The target is a Wzt C-terminal domain-containing protein from a Chloroflexota bacterium.

Target sequence: MRTNFAFLCDAAAQGAEGKISALGIGISQLHAQQVPVQRPQMVLVAQIGFDADEAGTKQLSVRLIDADGGNVIQPVDGQIVFNAPDGALSPVAQVMLEFALVTFPQFGVYSVDLSIDEQSIASLPLEVLPLQPSLA

Starting minibinder sequence: MRYRLVFYGREDAEIEEIVRRFNEAVEAAADDDERAERLMRRYMRILIRYMRERGYPNGAFLFEPVD

A model of the two together, with the target as the first chain:
């Protein structure tokens, strides 16, 4: 299996044909006056290409880790079904996971890590940075 | 119905009920993608407001495809 794309965004929705609409793609920094700081919503979106012989139920793991490797949220340990329609030449599986009310306890570097059957699919950096004092 | 919402977090009967109502409403929206998107945004606001009011530390919602 291979990663076609993966990103963090402000909001996403999935339509009837399995297309994902995403707003505010490219989250990599959160500026805050102070910590702890809470982000109400953030969405992980990924598309994984796979070969038809890789079809089946896979283990899904999502972690949000700090610079010391500590978990910021309770780890997500779930499942995803890789479904290959008959005759599909380029089947894909999609992950859409909404993080709600994530509290970042400190300024610094974090990572959203997605793996499927222990294979790393994405490691998406996120920095929590202090706001500059008002200079304008 | 093309997907359902699955909650990962501290067990809560009200969250389960809200998620159940969302999944029913999305199923009823059938092929109407714009309605499904509006339902998703509405129910996410309801869930986040509830979680904030109850002092939830965090949670995650996986969108699981169904046939």
């Amino acid at each position: 299996m291979r990663t076609n794309f993966a990103f963090l965004c402000d909001a996403a929705a999935q339509g009837a044909e399995g297309k994902i609409s995403a707003l505010g793609i490219g989250i990599s920094q959160l500026h805050a006056q102070q910590v702890p700081v809470q982000r109400p919503q953030m969405v992980l979106v990924a598309q994984i290409g796979f070969d038809a012989d890789e079809a089946g139920t896979k283990q899904l793991s999502v972690r949000l880790i700090d610079a010391d490797g500590g978990n910021v949220i309770q780890p997500v340990d779930g499942q995803i079904v890789f479904n290959a329609p008959d005759g599909a030449l380029s089947p894909v599986a999609q992950v859409m996971l909404e993080f709600a009310l994530v509290t970042f306890p400190q300024f610094g570097v974090y990572s959203v890590d997605l793996s499927i059957d222990e294979q790393s699919i994405a490691s998406l950096p996120l920095e929590v940075l202090p706001l500059q004092p008002s200079l304008a | 119905m093309r997907y359902r919402l699955v909650f990962y977090g501290r067990e809560d009967a009200e969250i389960e009920e809200i998620v159940r109502r969302f999944n029913e409403a999305v199923e009823a929206a059938a092929d109407d993608d714009e309605r499904a998107e509006r339902l998703m945004r509405r129910y996410m606001r309801i869930l986040i407001r509830y979680m904030r009011e109850r002092g939830y530390p965090n949670g995650a919602f996986l969108f699981e495809p169904v046939d």

Every structure and every effect on binding described here comes from computation, with no experiment behind it.

What happens if we make M51V, in the binder's second helix? The change is predicted to impair binding severely, so the starting sequence remains the working design. M51 rests against the target's A100 and L101, and with valine there the binder has no reliable placement. A short, branched side chain probably cannot reach the patch that methionine covers, and it is also less at home in a helix.

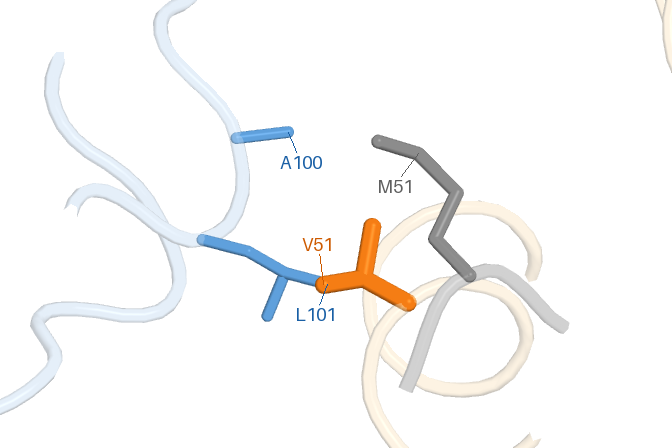
M51V laid onto the earlier design's pose, with the old side chain in gray, the new one in orange and target residues A100 and L101 in blue. Here and below, any dashes link polar atoms that lie close in one sampled model; some don't hold up in repeat predictions, and the text doesn't count them.

How about E37D in the second helix, together with A60M in the second strand? This pair is predicted to be very harmful and is dropped. The binder's E37 touches target A13 and hydrogen-bonds to S21, while its A60 sits against target L97. The variant yields no trustworthy complex. Aspartate may fall short of its partner, or methionine may crowd the strand, but this round cannot separate the two.

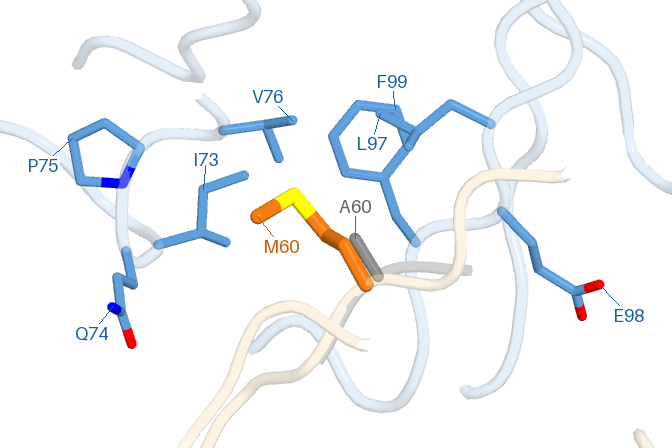
A60M, with target residues I73 to V76 and L97 to F99.

Does E11P, in a binder loop, make any difference? It is predicted to impair binding, and E11 stays. The glutamate has no lasting contact with the target, yet with proline the bound arrangement becomes uncertain. The contacts do not explain this, though proline's rigid backbone might disturb the loop.

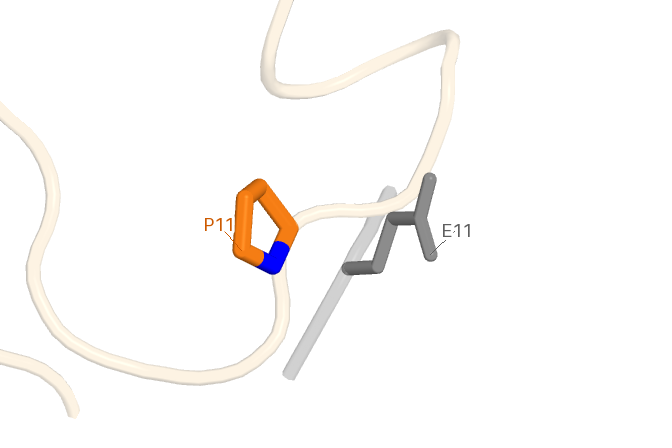
E11P, with no target residue near enough to be drawn.

What do you expect from Y3L in the first strand and I48R in the second helix? Together they are predicted to improve binding, and both enter the working design. Leucine lies against target Q14 just as tyrosine does. Arginine keeps isoleucine's contact with target Q41 and adds a salt bridge to E98. A long side chain that both packs and meets an opposite charge is a plausible source of the gain, although neither change is tested alone.

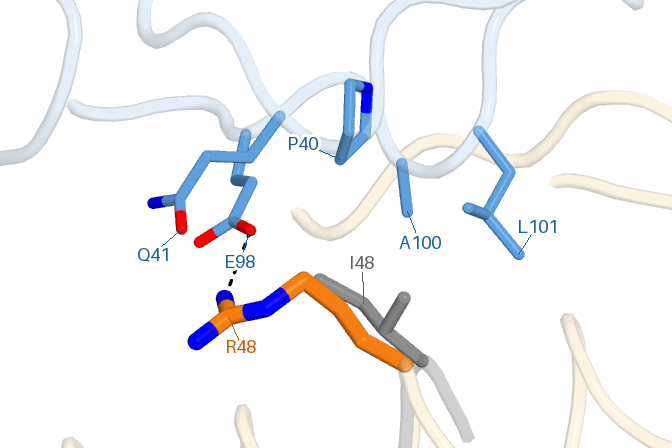
I48R, with target residues P40, Q41, E98, A100 and L101.

Suppose we now make E37S and R48Y, both in the second helix: which way does it go? The combination is predicted to be harmful and is set aside. E37 leans on target A13, whereas serine only grazes A13 and Q14. The new tyrosine lies against target Q41, E98 and A100 and hydrogen-bonds to E98, but the salt bridge is gone. Broader packing may be a poor trade for a charge pair, though the serine could contribute too.

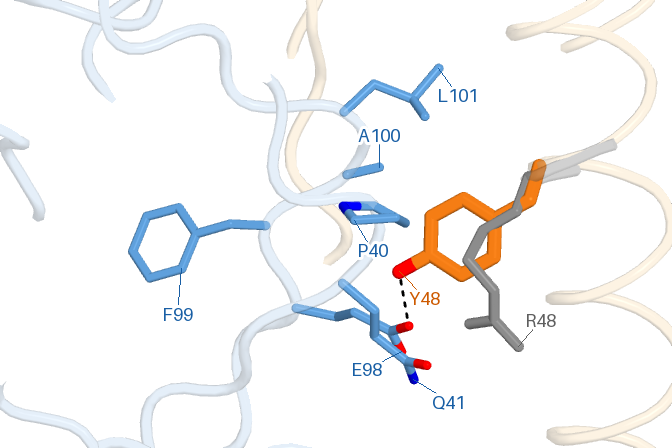
R48Y, with target residues P40, Q41 and E98 to L101.

What does G59I do in the binder's second strand? It is predicted to impair binding greatly, so glycine is retained. G59 makes a backbone hydrogen bond with target A100, part of the pairing between a binder strand and a target strand. With isoleucine, no dependable binding mode emerges. The bond itself needs no side chain, so the added bulk may be awkward to accommodate among these neighbours.

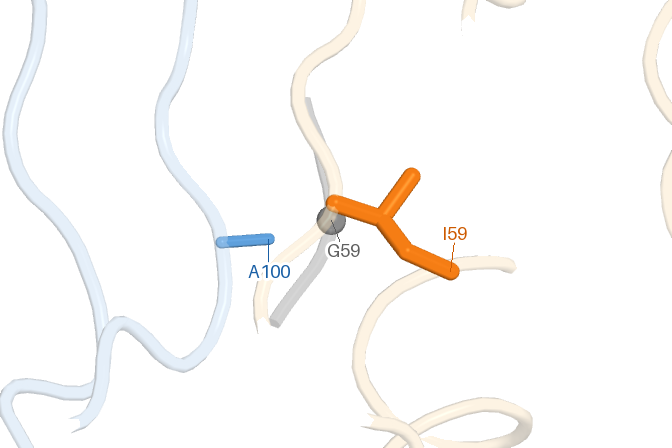
G59I beside target residue A100.

And if we enlarge two side chains, with D33E in the second helix and F61W in the second strand? That is predicted to be strongly harmful, and neither is kept. In the working design, D33 touches target A16, while F61 pairs its backbone with target E98 and rests against A100. The variant cannot be placed with confidence. Both changes preserve chemical character, so size may be the trouble at either site.

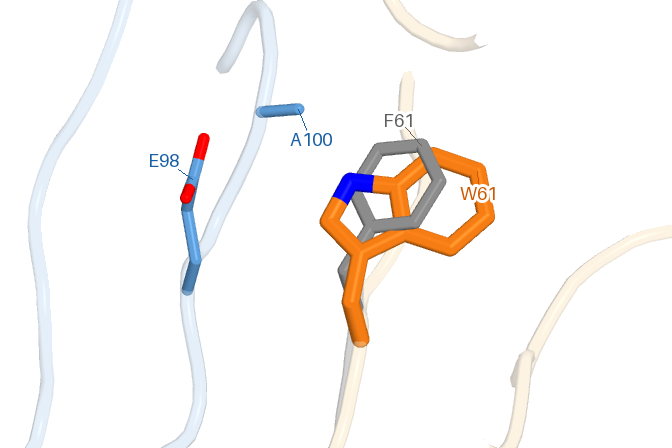
F61W, with target residues E98 and A100.

What comes of D67N, at the binder's C-terminus? This change is predicted to be helpful and is carried forward. Neither aspartate nor asparagine holds a steady contact with the target. A negative charge is removed, but the contacts offer no explanation for the gain.

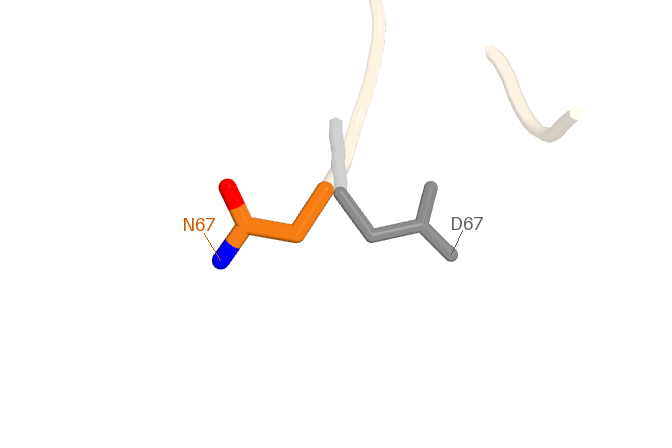
D67N, with no target residue close enough to show.

How does the binder fare with M1Y at its N-terminus and Y8E in the first strand? The two are predicted to impair binding badly, leaving the working design as it is. M1 only brushes target Q14 and G18, whereas Y8 lies against target V76 and D77. The variant's position on the target is unresolved. Replacing a ring with a negative charge beside an aspartate looks like the greater liability, but that is an inference from a double change.

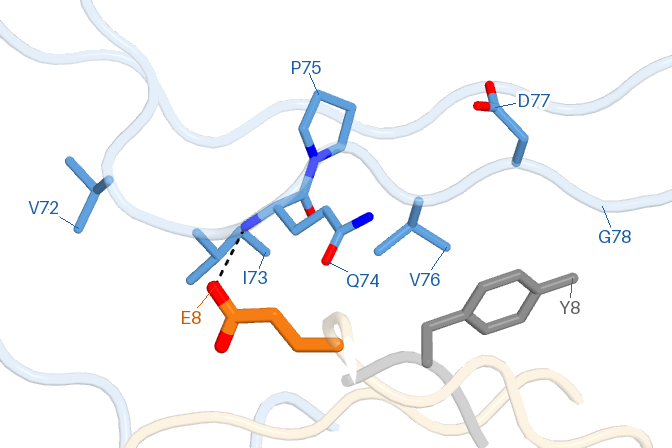
Y8E, with target residues V72 to G78.

What, then, of Y8T alone? It too is predicted to be very harmful, and tyrosine stays. Threonine gives up the contacts with target V76 and D77 and merely skims Q74. Elsewhere, binder R41 loses its contact with target A13, and binder N58 loses its backbone hydrogen bond with target L101. This round isolates position 8, and suggests that the large ring helps seat the whole binder.

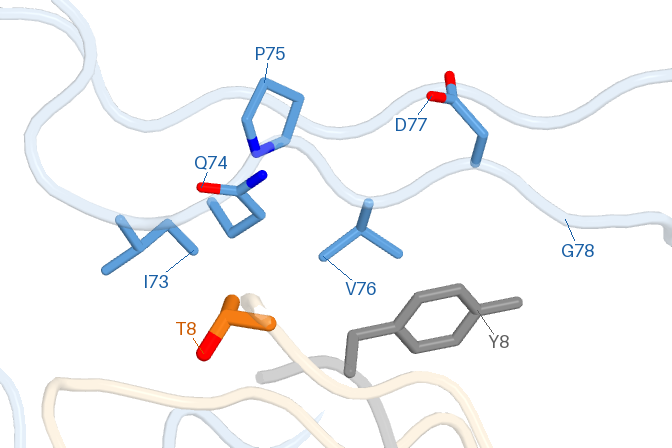
Y8T, with target residues I73 to G78.

Where does Y8H take us, when paired with R41N in the second helix? The pair is predicted to impair binding sharply and is discarded. Histidine still meets target V76 but no longer D77, and asparagine hardly reaches target A13, against which arginine rests. Binder A60 gains contacts with target L97 and F99, evidently without making up the difference. A smaller ring may cover too little of this strand, although R41N may share the blame.

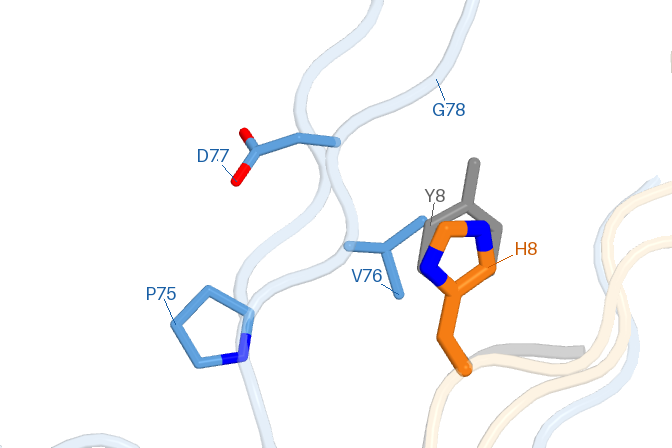
Y8H, with target residues P75, V76, D77 and G78.

What if two polar residues turn hydrophobic, through D33L in the second helix and N58I in the loop before the second strand? This is predicted to be highly harmful, so both originals remain. D33 touches target A16. N58 lies against target I73, makes a backbone hydrogen bond with L101 and also bonds to the backbone of T103. The variant has no convincing bound structure. Isoleucine's side chain cannot form hydrogen bonds, which may matter here, though the leucine's part is unknown.

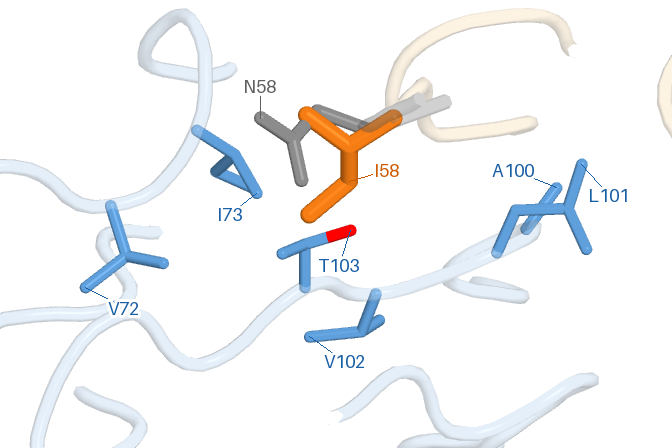
N58I, with target residues V72, I73 and A100 to T103.

How does G59I behave now that the working design carries N67? Once again it is predicted to impair binding greatly, and it is not adopted. Glycine's backbone bond to target A100 gives way to an uncertain complex, so the change at the terminus does nothing evident to accommodate the isoleucine.

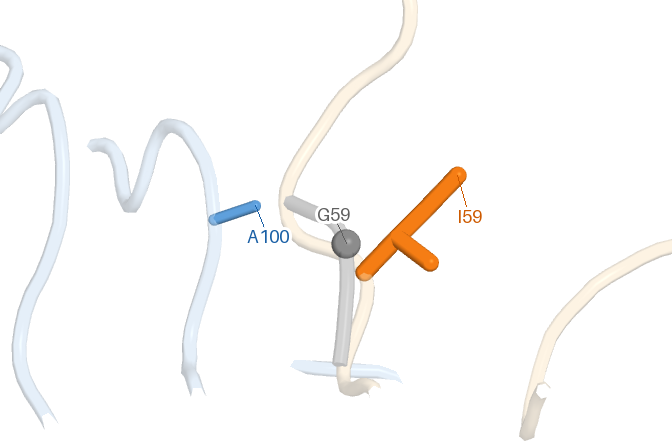
G59I, shown with target residue A100.

What is your guess for E37S in the second helix, this time with Y56I in the following loop? These changes are predicted to improve binding, and the working design takes both. E37 rests on target A13 and G15, whereas serine hydrogen-bonds to the backbone of Q14. Binder position 56 only grazes target L101 with either residue, and binder R41 loses its contact with target A13. The new hydrogen bond may help, but serine also appears in the unfavorable pairing with R48Y, where that bond is absent, so it cannot take sole credit.

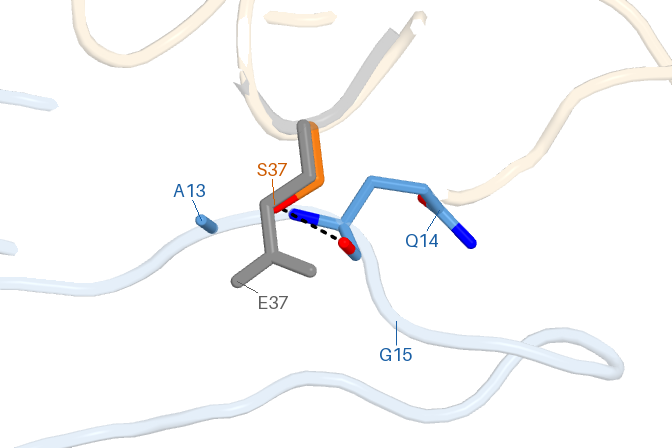
E37S, with target residues A13, Q14 and G15.

What happens when G59I comes with F63L, further along the same strand? The pair is predicted to be harmful and is left behind. Here the strand pairing survives: I59 keeps the backbone bond to target A100, and L63, like phenylalanine, both bonds to and rests against target M96. Binder N58 even gains a backbone bond to A100, but binder M40 loses its contacts with target A13 and Q14. Isoleucine can therefore fit at position 59 in some settings, and the cost of this pair may lie in how the helix sits.

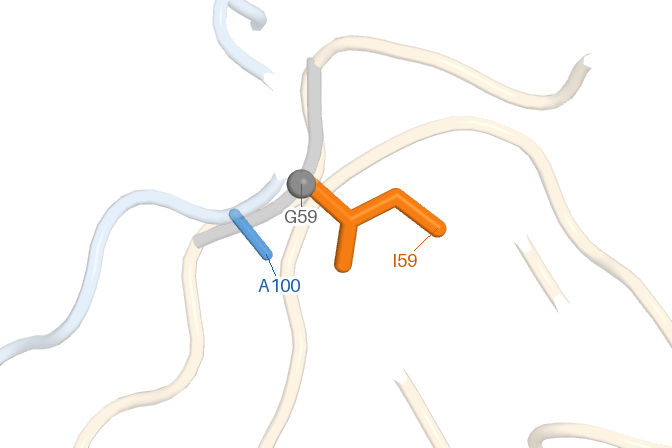
G59I next to target residue A100.

And what does M51R do in the second helix? It is predicted to impair binding severely, and methionine is kept. In place of M51's contacts with target A100 and L101, we get a binder with no settled position. Arginine has the length that valine lacks, but brings a charge to a nonpolar patch. Taken together, the two substitutions suggest that this site needs both reach and hydrophobicity.

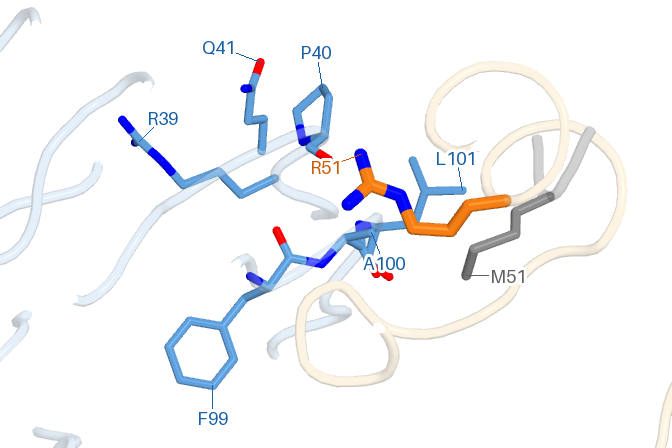
M51R laid onto the earlier design's pose, with target residues R39 to Q41 and F99 to L101.

The best design overall carries Y3L, E37S, I48R, Y56I and D67N. It is predicted to bind far better than the starting design, and its interface is modelled with confidence.

Final sequence: MRLRLVFYGREDAEIEEIVRRFNEAVEAAADDDERASRLMRRYMRILRRYMRERGIPNGAFLFEPVN

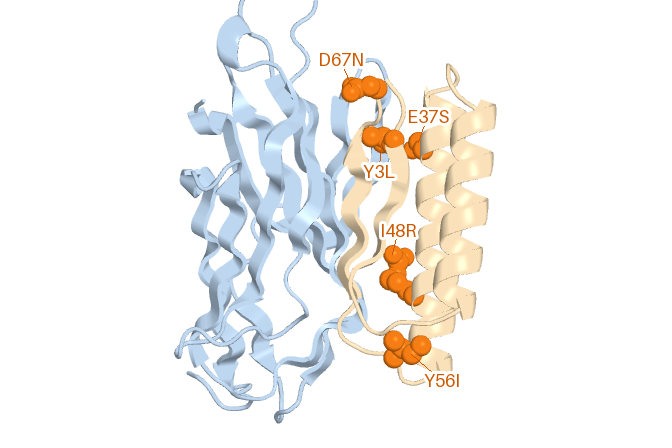
The whole final complex, with the target in pale blue, the binder in pale orange and the side chains that differ from the start as orange spheres.

So what does this target want from a binder? The predictions favor a strand paired with its own, with backbone hydrogen bonds from binder N58, G59, F61 and F63 to target L101, A100, E98 and M96, respectively. Along that stretch they favor a polar asparagine at 58 that also bonds to target T103, glycine at 59, and hydrophobic side chains from 61 to 63, with binder L62 against target L60 and L97.

Among the side chains around that strand, the clearest evidence supports tyrosine at binder position 8, across target V76 and D77, and a long nonpolar methionine at 51, over target A100 and L101. Paired changes give more tentative support to a positive arginine at 48, opposite target E98, and to serine at 37 and leucine at 3, both at target Q14. Binder D33, M40 and M44 complete the helical face in the model.

The predictions argue against shrinking the ring at 8, shortening or charging the side chain at 51, placing isoleucine at 59 and putting proline at 11, even though that loop residue makes no steady contact with the target.